Side-chain swaps in a nanobody against a Bradyrhizobium phage tail terminator-like protein

The target is a phage tail terminator-like protein from Bradyrhizobium: MPSKAVSDAFEARLQTWPNLTACPLVEINEVSPVQKPPYLEIEWPAAVEDRMSTGKPAVFRERGGARFIITVATNAAGWKAQVIAWADELRDLFRAQAFGGVETDEVSPAVIDERNREGTKFHVPFAVAYRYDVLK

The starting nanobody, numbered sequentially rather than by an antibody scheme, is: EVQLAESGGGLVEPGGSLRLSCAASGRISSIDLMGWGRQAPGKQRELVATIPDSGRPLYVDSVKGRFTISRDNAKNTVYLQMNSLKPEDTAVYYCNAYLTDPSGEETDSWGQGTQVTVSS

Folding the sequences together gives this model.
Amino acid sequence: MPSKAVSDAFEARLQTWPNLTACPLVEINEVSPVQKPPYLEIEWPAAVEDRMSTGKPAVFRERGGARFIITVATNAAGWKAQVIAWADELRDLFRAQAFGGVETDEVSPAVIDERNREGTKFHVPFAVAYRYDVLK
Amino acid sequence: EVQLAESGGGLVEPGGSLRLSCAASGRISSIDLMGWGRQAPGKQRELVATIPDSGRPLYVDSVKGRFTISRDNAKNTVYLQMNSLKPEDTAVYYCNAYLTDPSGEETDSWGQGTQVTVSS
């Protein structure tokens, strides 16, 4: 899990995405089998903390990744164009940004691959690398 | 090797202001953090302000609202604007940089220090 400050900051920035009502955020651990697409999930695969200075207080840096997964229904007309557009918008929203004390840089390309189909759902993942510094 | 060249220290009355500068040079590939620590007589050196290359500063509580750190990445230079100075700010102020050299090694470097004295 990331620091609460990090996850809160990502959610706050995500609120500025105009399509969040149409593609709502669902927490990965709270997704039920009956969740209807479209929806957005964020996974937090790993985070590490490094000391960045000597002395006390010192700078401690959390580094990690936020993995976004857009899920769409493949029976909706134009679903592929829609998910590509949403992925581009979200990647732009988080590429090389600073918000809530969090800094991001690289955003991976969105993966459009037939292996991401699950029945009538299609999953489009991409990742955002982040860092978060505190003085303690 | 890395050189951190500090300037701007001096004697000032309580309530006064000083601006410290520090330029980094030498074997540097990139500088992640630049900052300022201080050491009062008989005390350990403490980091008081730091700023990453992204420009989001961090401060200890005792200087928030009075000190402002900034940096010029093109010049590898960090500044500390110290306002509303108090006698307890009296210390040797050291420039700090966390950087990567051309071989990829990360190091934490400190300058030689500049004296700041706040006294009537």

All structures and binding changes described here are computed predictions, not experimental observations.

1. The first mutant pairs L58→V in the binder's CDR2 with D108→Y in CDR3. L58 lies against target D133, V134 and L135, while D108 meets target S53 and hydrogen-bonds to T54. With these swaps introduced, predicted affinity falls sharply, and the starting design remains the current lead. The mutant cannot be placed reliably on the target, so neither site can be singled out.

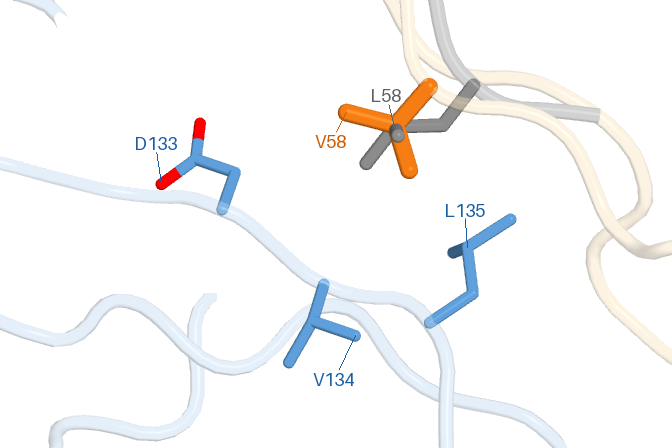
Binder L58→V beside target D133, V134 and L135, with the old side chain gray, the new one orange and target residues blue. In every panel, a dashed line is a polar contact in that particular model; the discussion ignores those that don't recur across predictions.

2. L33→M changes a CDR1 leucine that rests on target M52 and V59, and D108→G removes the carboxylate bonded to target T54. This variant shows poorer predicted binding and is dropped. Its binding mode is uncertain; losing the hydrogen bonds to T54 is a plausible cost, though the methionine may contribute.

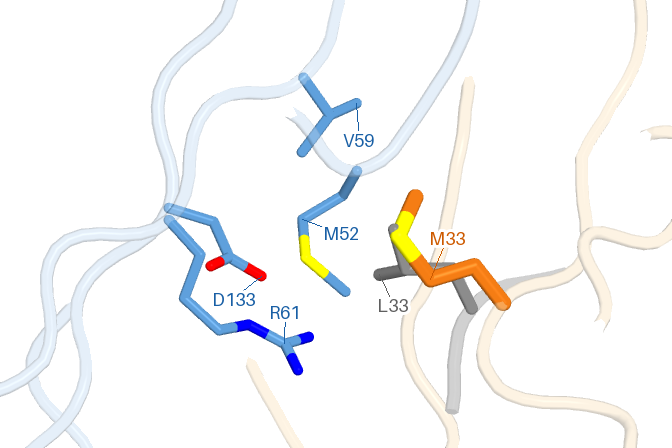
Binder L33→M with target M52, V59, R61 and D133.

3. P52→R replaces a CDR2 proline that grazes target R61, E103, R131 and D133, and Y98→A removes a CDR3 ring lying on target M52. If both are made, binding is likely to be comparable, so the lead is unchanged. The arginine forms salt bridges with target E103 and D133, while the alanine scarcely reaches M52. A gain may offset a loss, or both effects may be small.

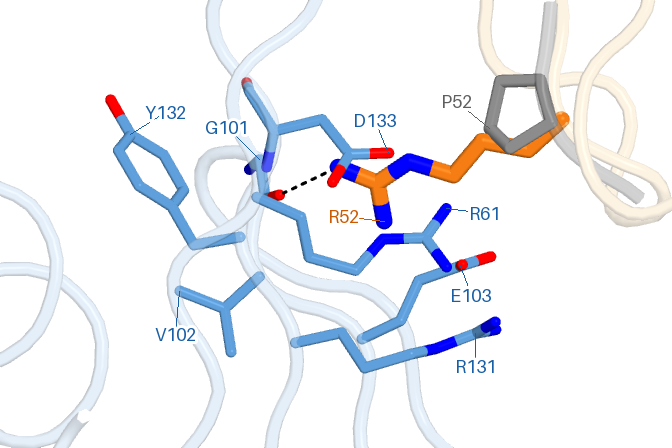
Binder P52→R among target residues including R61, E103, R131 and D133.

4. R56→G strips a CDR2 side chain from beside target G101, and D108→G again removes the partner of target S53 and T54. Assuming the binder acquires both, the complex is expected to be much less stable, and neither is kept. No dependable arrangement emerges. Lost contacts and greater loop flexibility could each play a part.

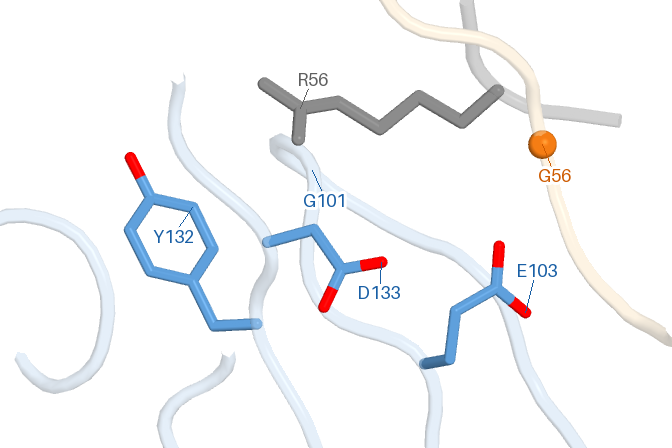
Binder R56→G with target G101, E103, Y132 and D133.

5. L58→H alters the leucine covering target D133 to L135, and N96→Y enlarges a CDR3 residue in faint contact with target S53. The computed verdict is a large loss, and the lead stands. The new contacts cannot be assigned with confidence. Polar histidine may suit the valine and leucine surface poorly, or the tyrosine may lack room.

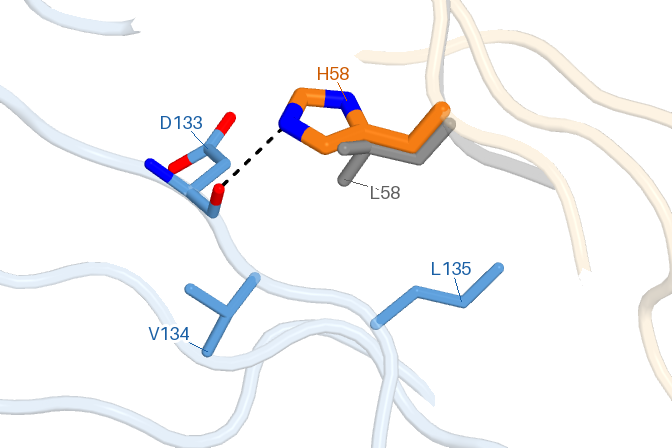
Binder L58→H beside target D133, V134 and L135.

6. L33→I alone reshapes the CDR1 side chain on target M52 and V59. Relative to the current lead, it strengthens the modelled association and is carried forward. Isoleucine touches the same residues, so the contacts do not explain the gain. Its branch, closer to the backbone, may fit this hydrophobic patch more snugly.

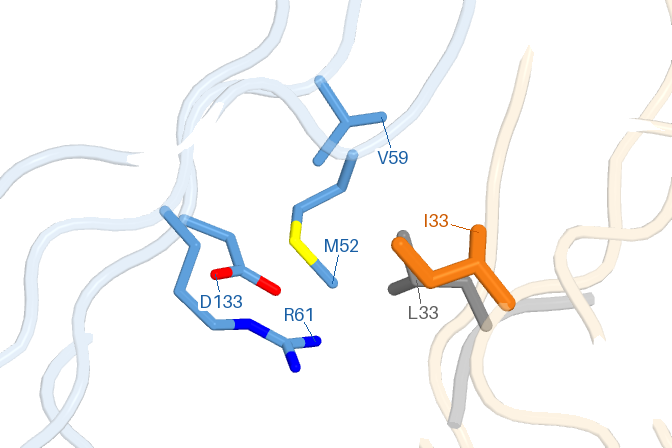
Binder L33→I with target M52, V59, R61 and D133.

7. I33→N makes the contact with target M52 and V59 polar, and Y98→F takes the hydroxyl from the ring on M52. With the pair introduced, predicted affinity falls, and both are discarded. Phenylalanine still meets M52, but asparagine trades the hydrophobic patch for a hydrogen bond to target R61, and binder framework residue L47 leaves target L135. The lost nonpolar contacts are the likeliest cause.

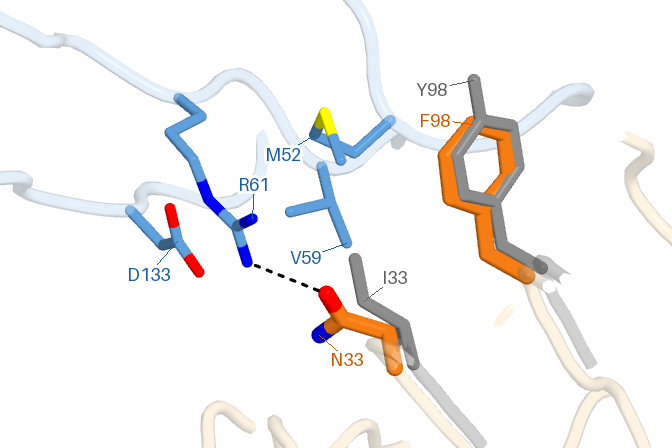
Binder I33→N and Y98→F with target M52, V59, R61 and D133.

8. I33→K puts a charge where isoleucine covers target M52 and V59, while S54→E replaces a CDR2 serine hydrogen-bonded to target E103 and R131. The variant shows far poorer computed binding and is set aside. It has no trustworthy bound structure, but lysine on a nonpolar patch and glutamate beside target E103 could both be unfavorable.

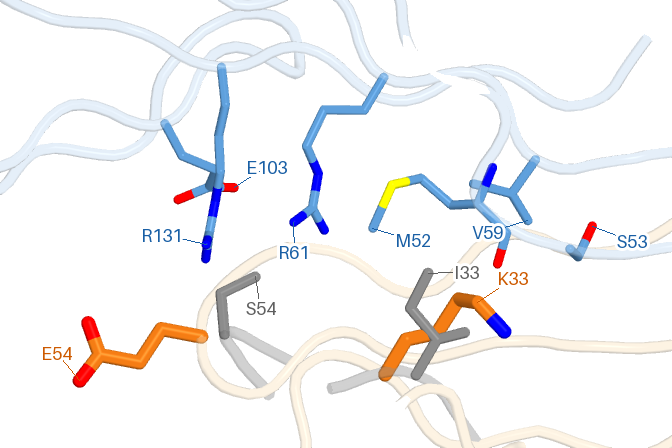
Binder I33→K and S54→E with target residues including M52, V59, E103 and R131.

9. S54→R changes that same serine next to target E103 and R131, and Y98→R replaces the tyrosine on target M52. If these swaps are made, binding is likely to be better, and the mutant becomes the current lead. Binder R54 forms a salt bridge with target E103, hydrogen-bonds to the backbone of T104, and bonds through its own backbone to R131. Binder R98 preserves the contact with M52. Charge pairing plausibly helps, although neither arginine is tested alone.

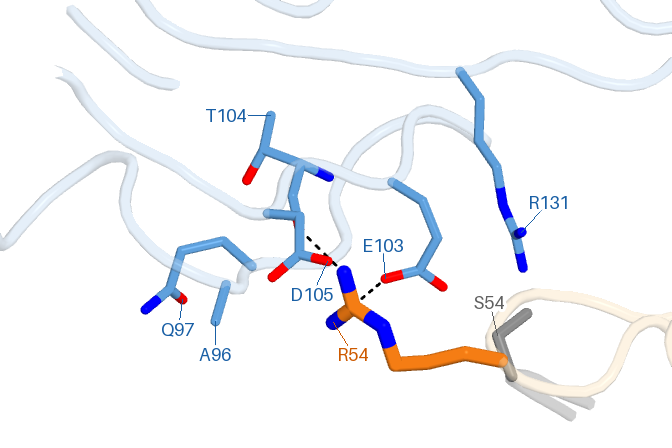
Binder S54→R among target residues including E103, T104, D105 and R131.

10. D32→E lengthens a CDR1 acid salt-bridged to target R61, and D108→E lengthens the acid bonded to target T54. Assuming the binder acquires both, the complex is predicted to be more stable, and they join the lead. Binder E32 has no persistent partner, whereas E108 retains the hydrogen bonds to the side chain and backbone of target T54 and also lies against S53. Extra reach toward this loop may be the benefit, but the two effects are not separated.

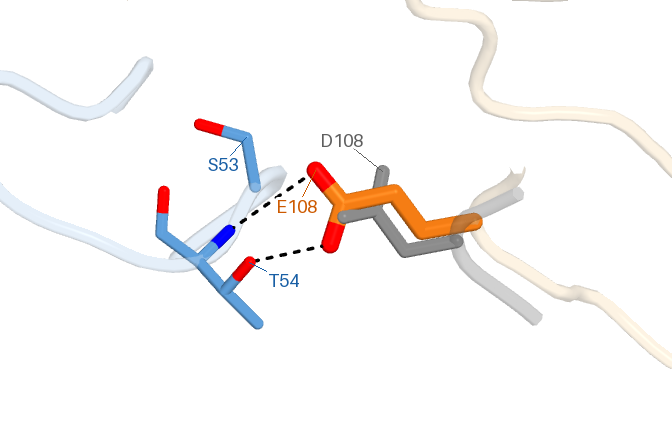
Binder D108→E beside target S53 and T54.

11. L58→Y sets a ring where leucine meets target D133, V134 and L135, and Y59→L changes its CDR2 neighbor, which only brushes L135. The predicted verdict is a heavy loss, leaving the lead as it is. The new tyrosine keeps the leucine's contacts and hydrogen-bonds to the backbone of target D133. However, binder L47 loses target L135, and binder R56 and R98 lose their bonds to the target backbone at D133 and M52. The pair may shift how the whole nanobody sits.

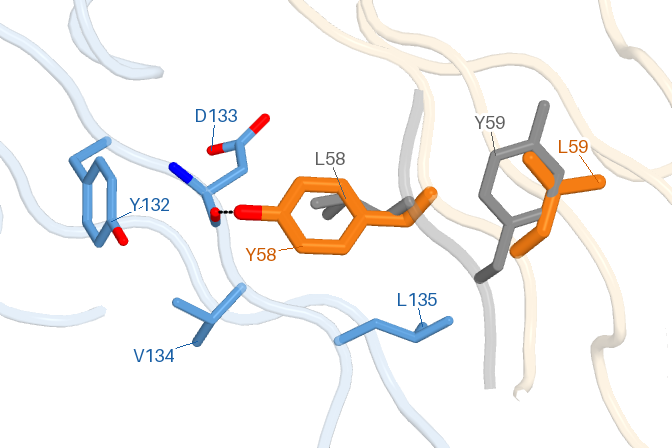
Binder L58→Y and Y59→L with target Y132, D133, V134 and L135.

12. P52→W places a large indole where proline lightly contacts target R61, R131 and D133. Relative to the current lead, it greatly weakens the predicted association and is not retained. Tryptophan presses against target E103 and R131, and the backbone of binder R54 loses its hydrogen bond to R131. The ring is probably too bulky for this charged site.

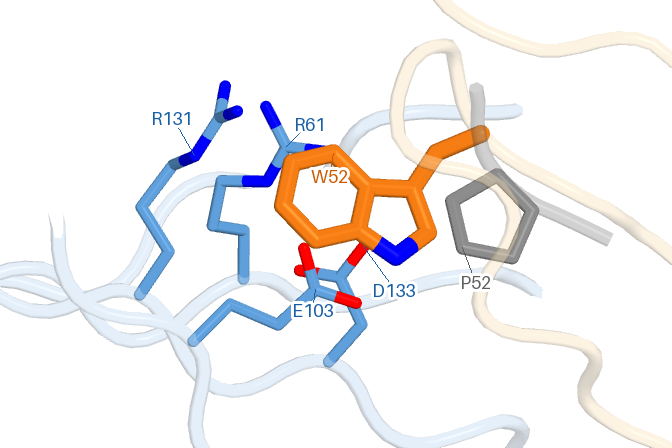
Binder P52→W among target R61, E103, R131 and D133.

13. R54→E reverses a charge that, in the current lead, pairs with target E103 and D105 and lies against R131. G55→K alters the adjacent glycine, whose backbone bonds to target E103. With these introduced, computed affinity falls, and the lead holds. The glutamate finds no lasting contact, and the lysine only skims target A98. Binder D53 loses its salt bridge to target R131, although binder E32 now pairs with R61 and R131, and binder P52 meets D133. Repulsion from target E103 and D105 may displace CDR2.

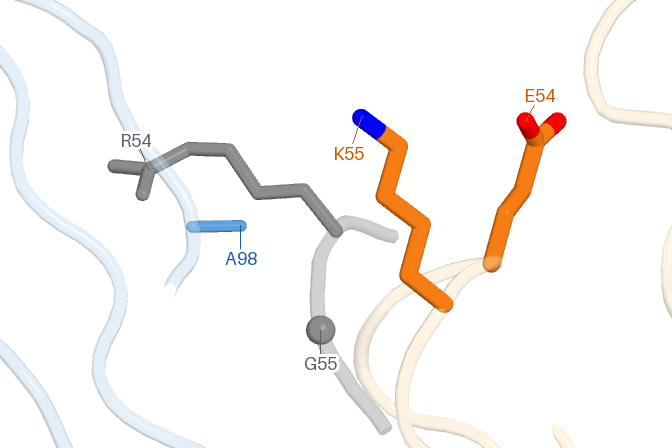
Binder R54→E and G55→K near target A98, with the old binder laid onto the new pose.

14. G55→R replaces the glycine bonded to target E103. R56→Y replaces an arginine that lies against target G101 and Y132 and hydrogen-bonds to the backbone of G101 and D133. This variant shows poorer modelled binding and is dropped. The new arginine meets target A98, while the tyrosine spreads over A98, F99, G101 and E103 and bonds to the backbone of F99 and G100. Binder T50 gains target L135, but binder R54 loses its backbone bond to R131. The added contacts apparently do not repay the looser hold on target R131 to D133.

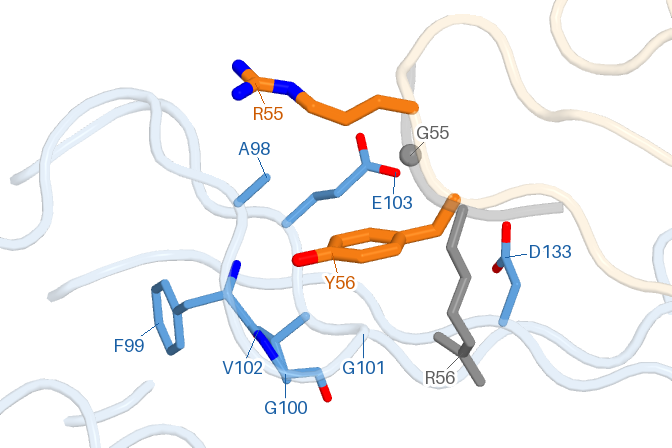
Binder G55→R and R56→Y with target A98 to E103 and D133.

15. T50→V exchanges a hydroxyl for a methyl on a CDR2 residue touching target V59, and P52→L replaces the proline at the edge of target R61, R131 and D133. If both are made, binding is likely to be better, and this mutant takes the lead. Valine stays on V59 and leucine settles against D133, even as binder R54 loses its salt bridge to target E103 and its backbone bond to R131. Closer packing may outweigh those losses, though either swap could be responsible.

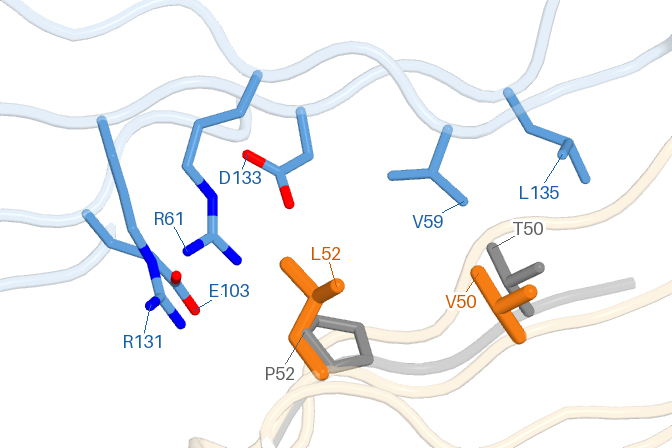
Binder T50→V and P52→L with target V59, R61, E103, R131, D133 and L135.

16. L52→R puts a charge in place of the leucine resting on target D133. Assuming the binder acquires it, the complex is expected to be far less stable, so leucine stays. Arginine forms salt bridges with target E103 and D133 but approaches the positive R61. Binder D53 also loses its salt bridge to target R131, and binder R56 its bond to the D133 backbone. Repulsion and disturbed neighbors probably erase the value of the new pairing. Mutant 3 likewise shows no net gain with this arginine, though there it replaces proline and accompanies Y98→A.

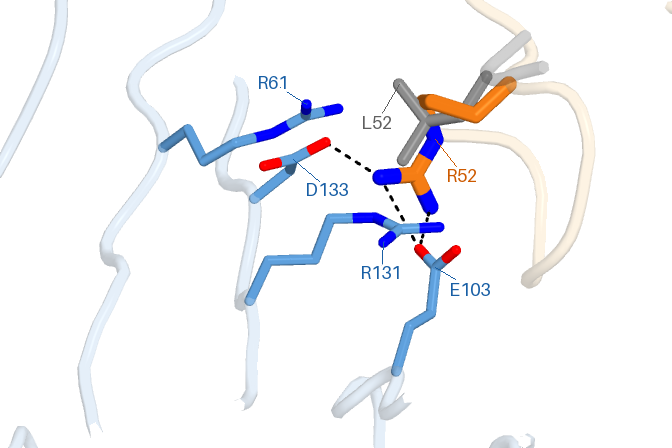
Binder L52→R among target R61, E103, R131 and D133.

The best design overall is mutant 15, which is predicted to bind far better than the start and has a confidently modelled interface. It carries D32→E, L33→I, T50→V, P52→L, S54→R, Y98→R and D108→E: EVQLAESGGGLVEPGGSLRLSCAASGRISSIEIMGWGRQAPGKQRELVAVILDRGRPLYVDSVKGRFTISRDNAKNTVYLQMNSLKPEDTAVYYCNARLTDPSGEETESWGQGTQVTVSS

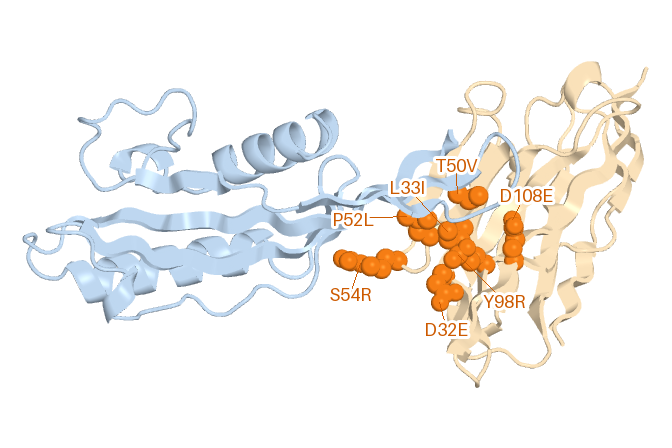
The final complex, with the target pale blue, the binder pale orange and side chains that differ from the start as orange spheres.

The predictions favor a binder with moderately sized aliphatic side chains at the center of the interface. Binder I33 and V50 cover target V59, with I33 also on M52, while binder L47, L58 and V60 gather around target L135. Isoleucine at 33 is the only improvement isolated by a single swap. Leucine is preferred at binder 58, although each alternative comes with a second change, and at binder 52, against target D133.

Around this center, the predictions favor long polar side chains that reach the target backbone: binder R54 to target T104, R56 to G101 and D133, R98 to M52, and E108 to T54. Binder D53 adds a salt bridge to target R131. They argue against polar residues at binder 33, tryptophan or arginine at 52, an acid at 54, long basic residues at 55, and giving up the arginine at 56 or the carboxylate at 108, though only the cautions at 52 rest on single swaps. A new salt bridge or hydrogen bond does not ensure a predicted gain, especially where neighboring contacts are lost with it.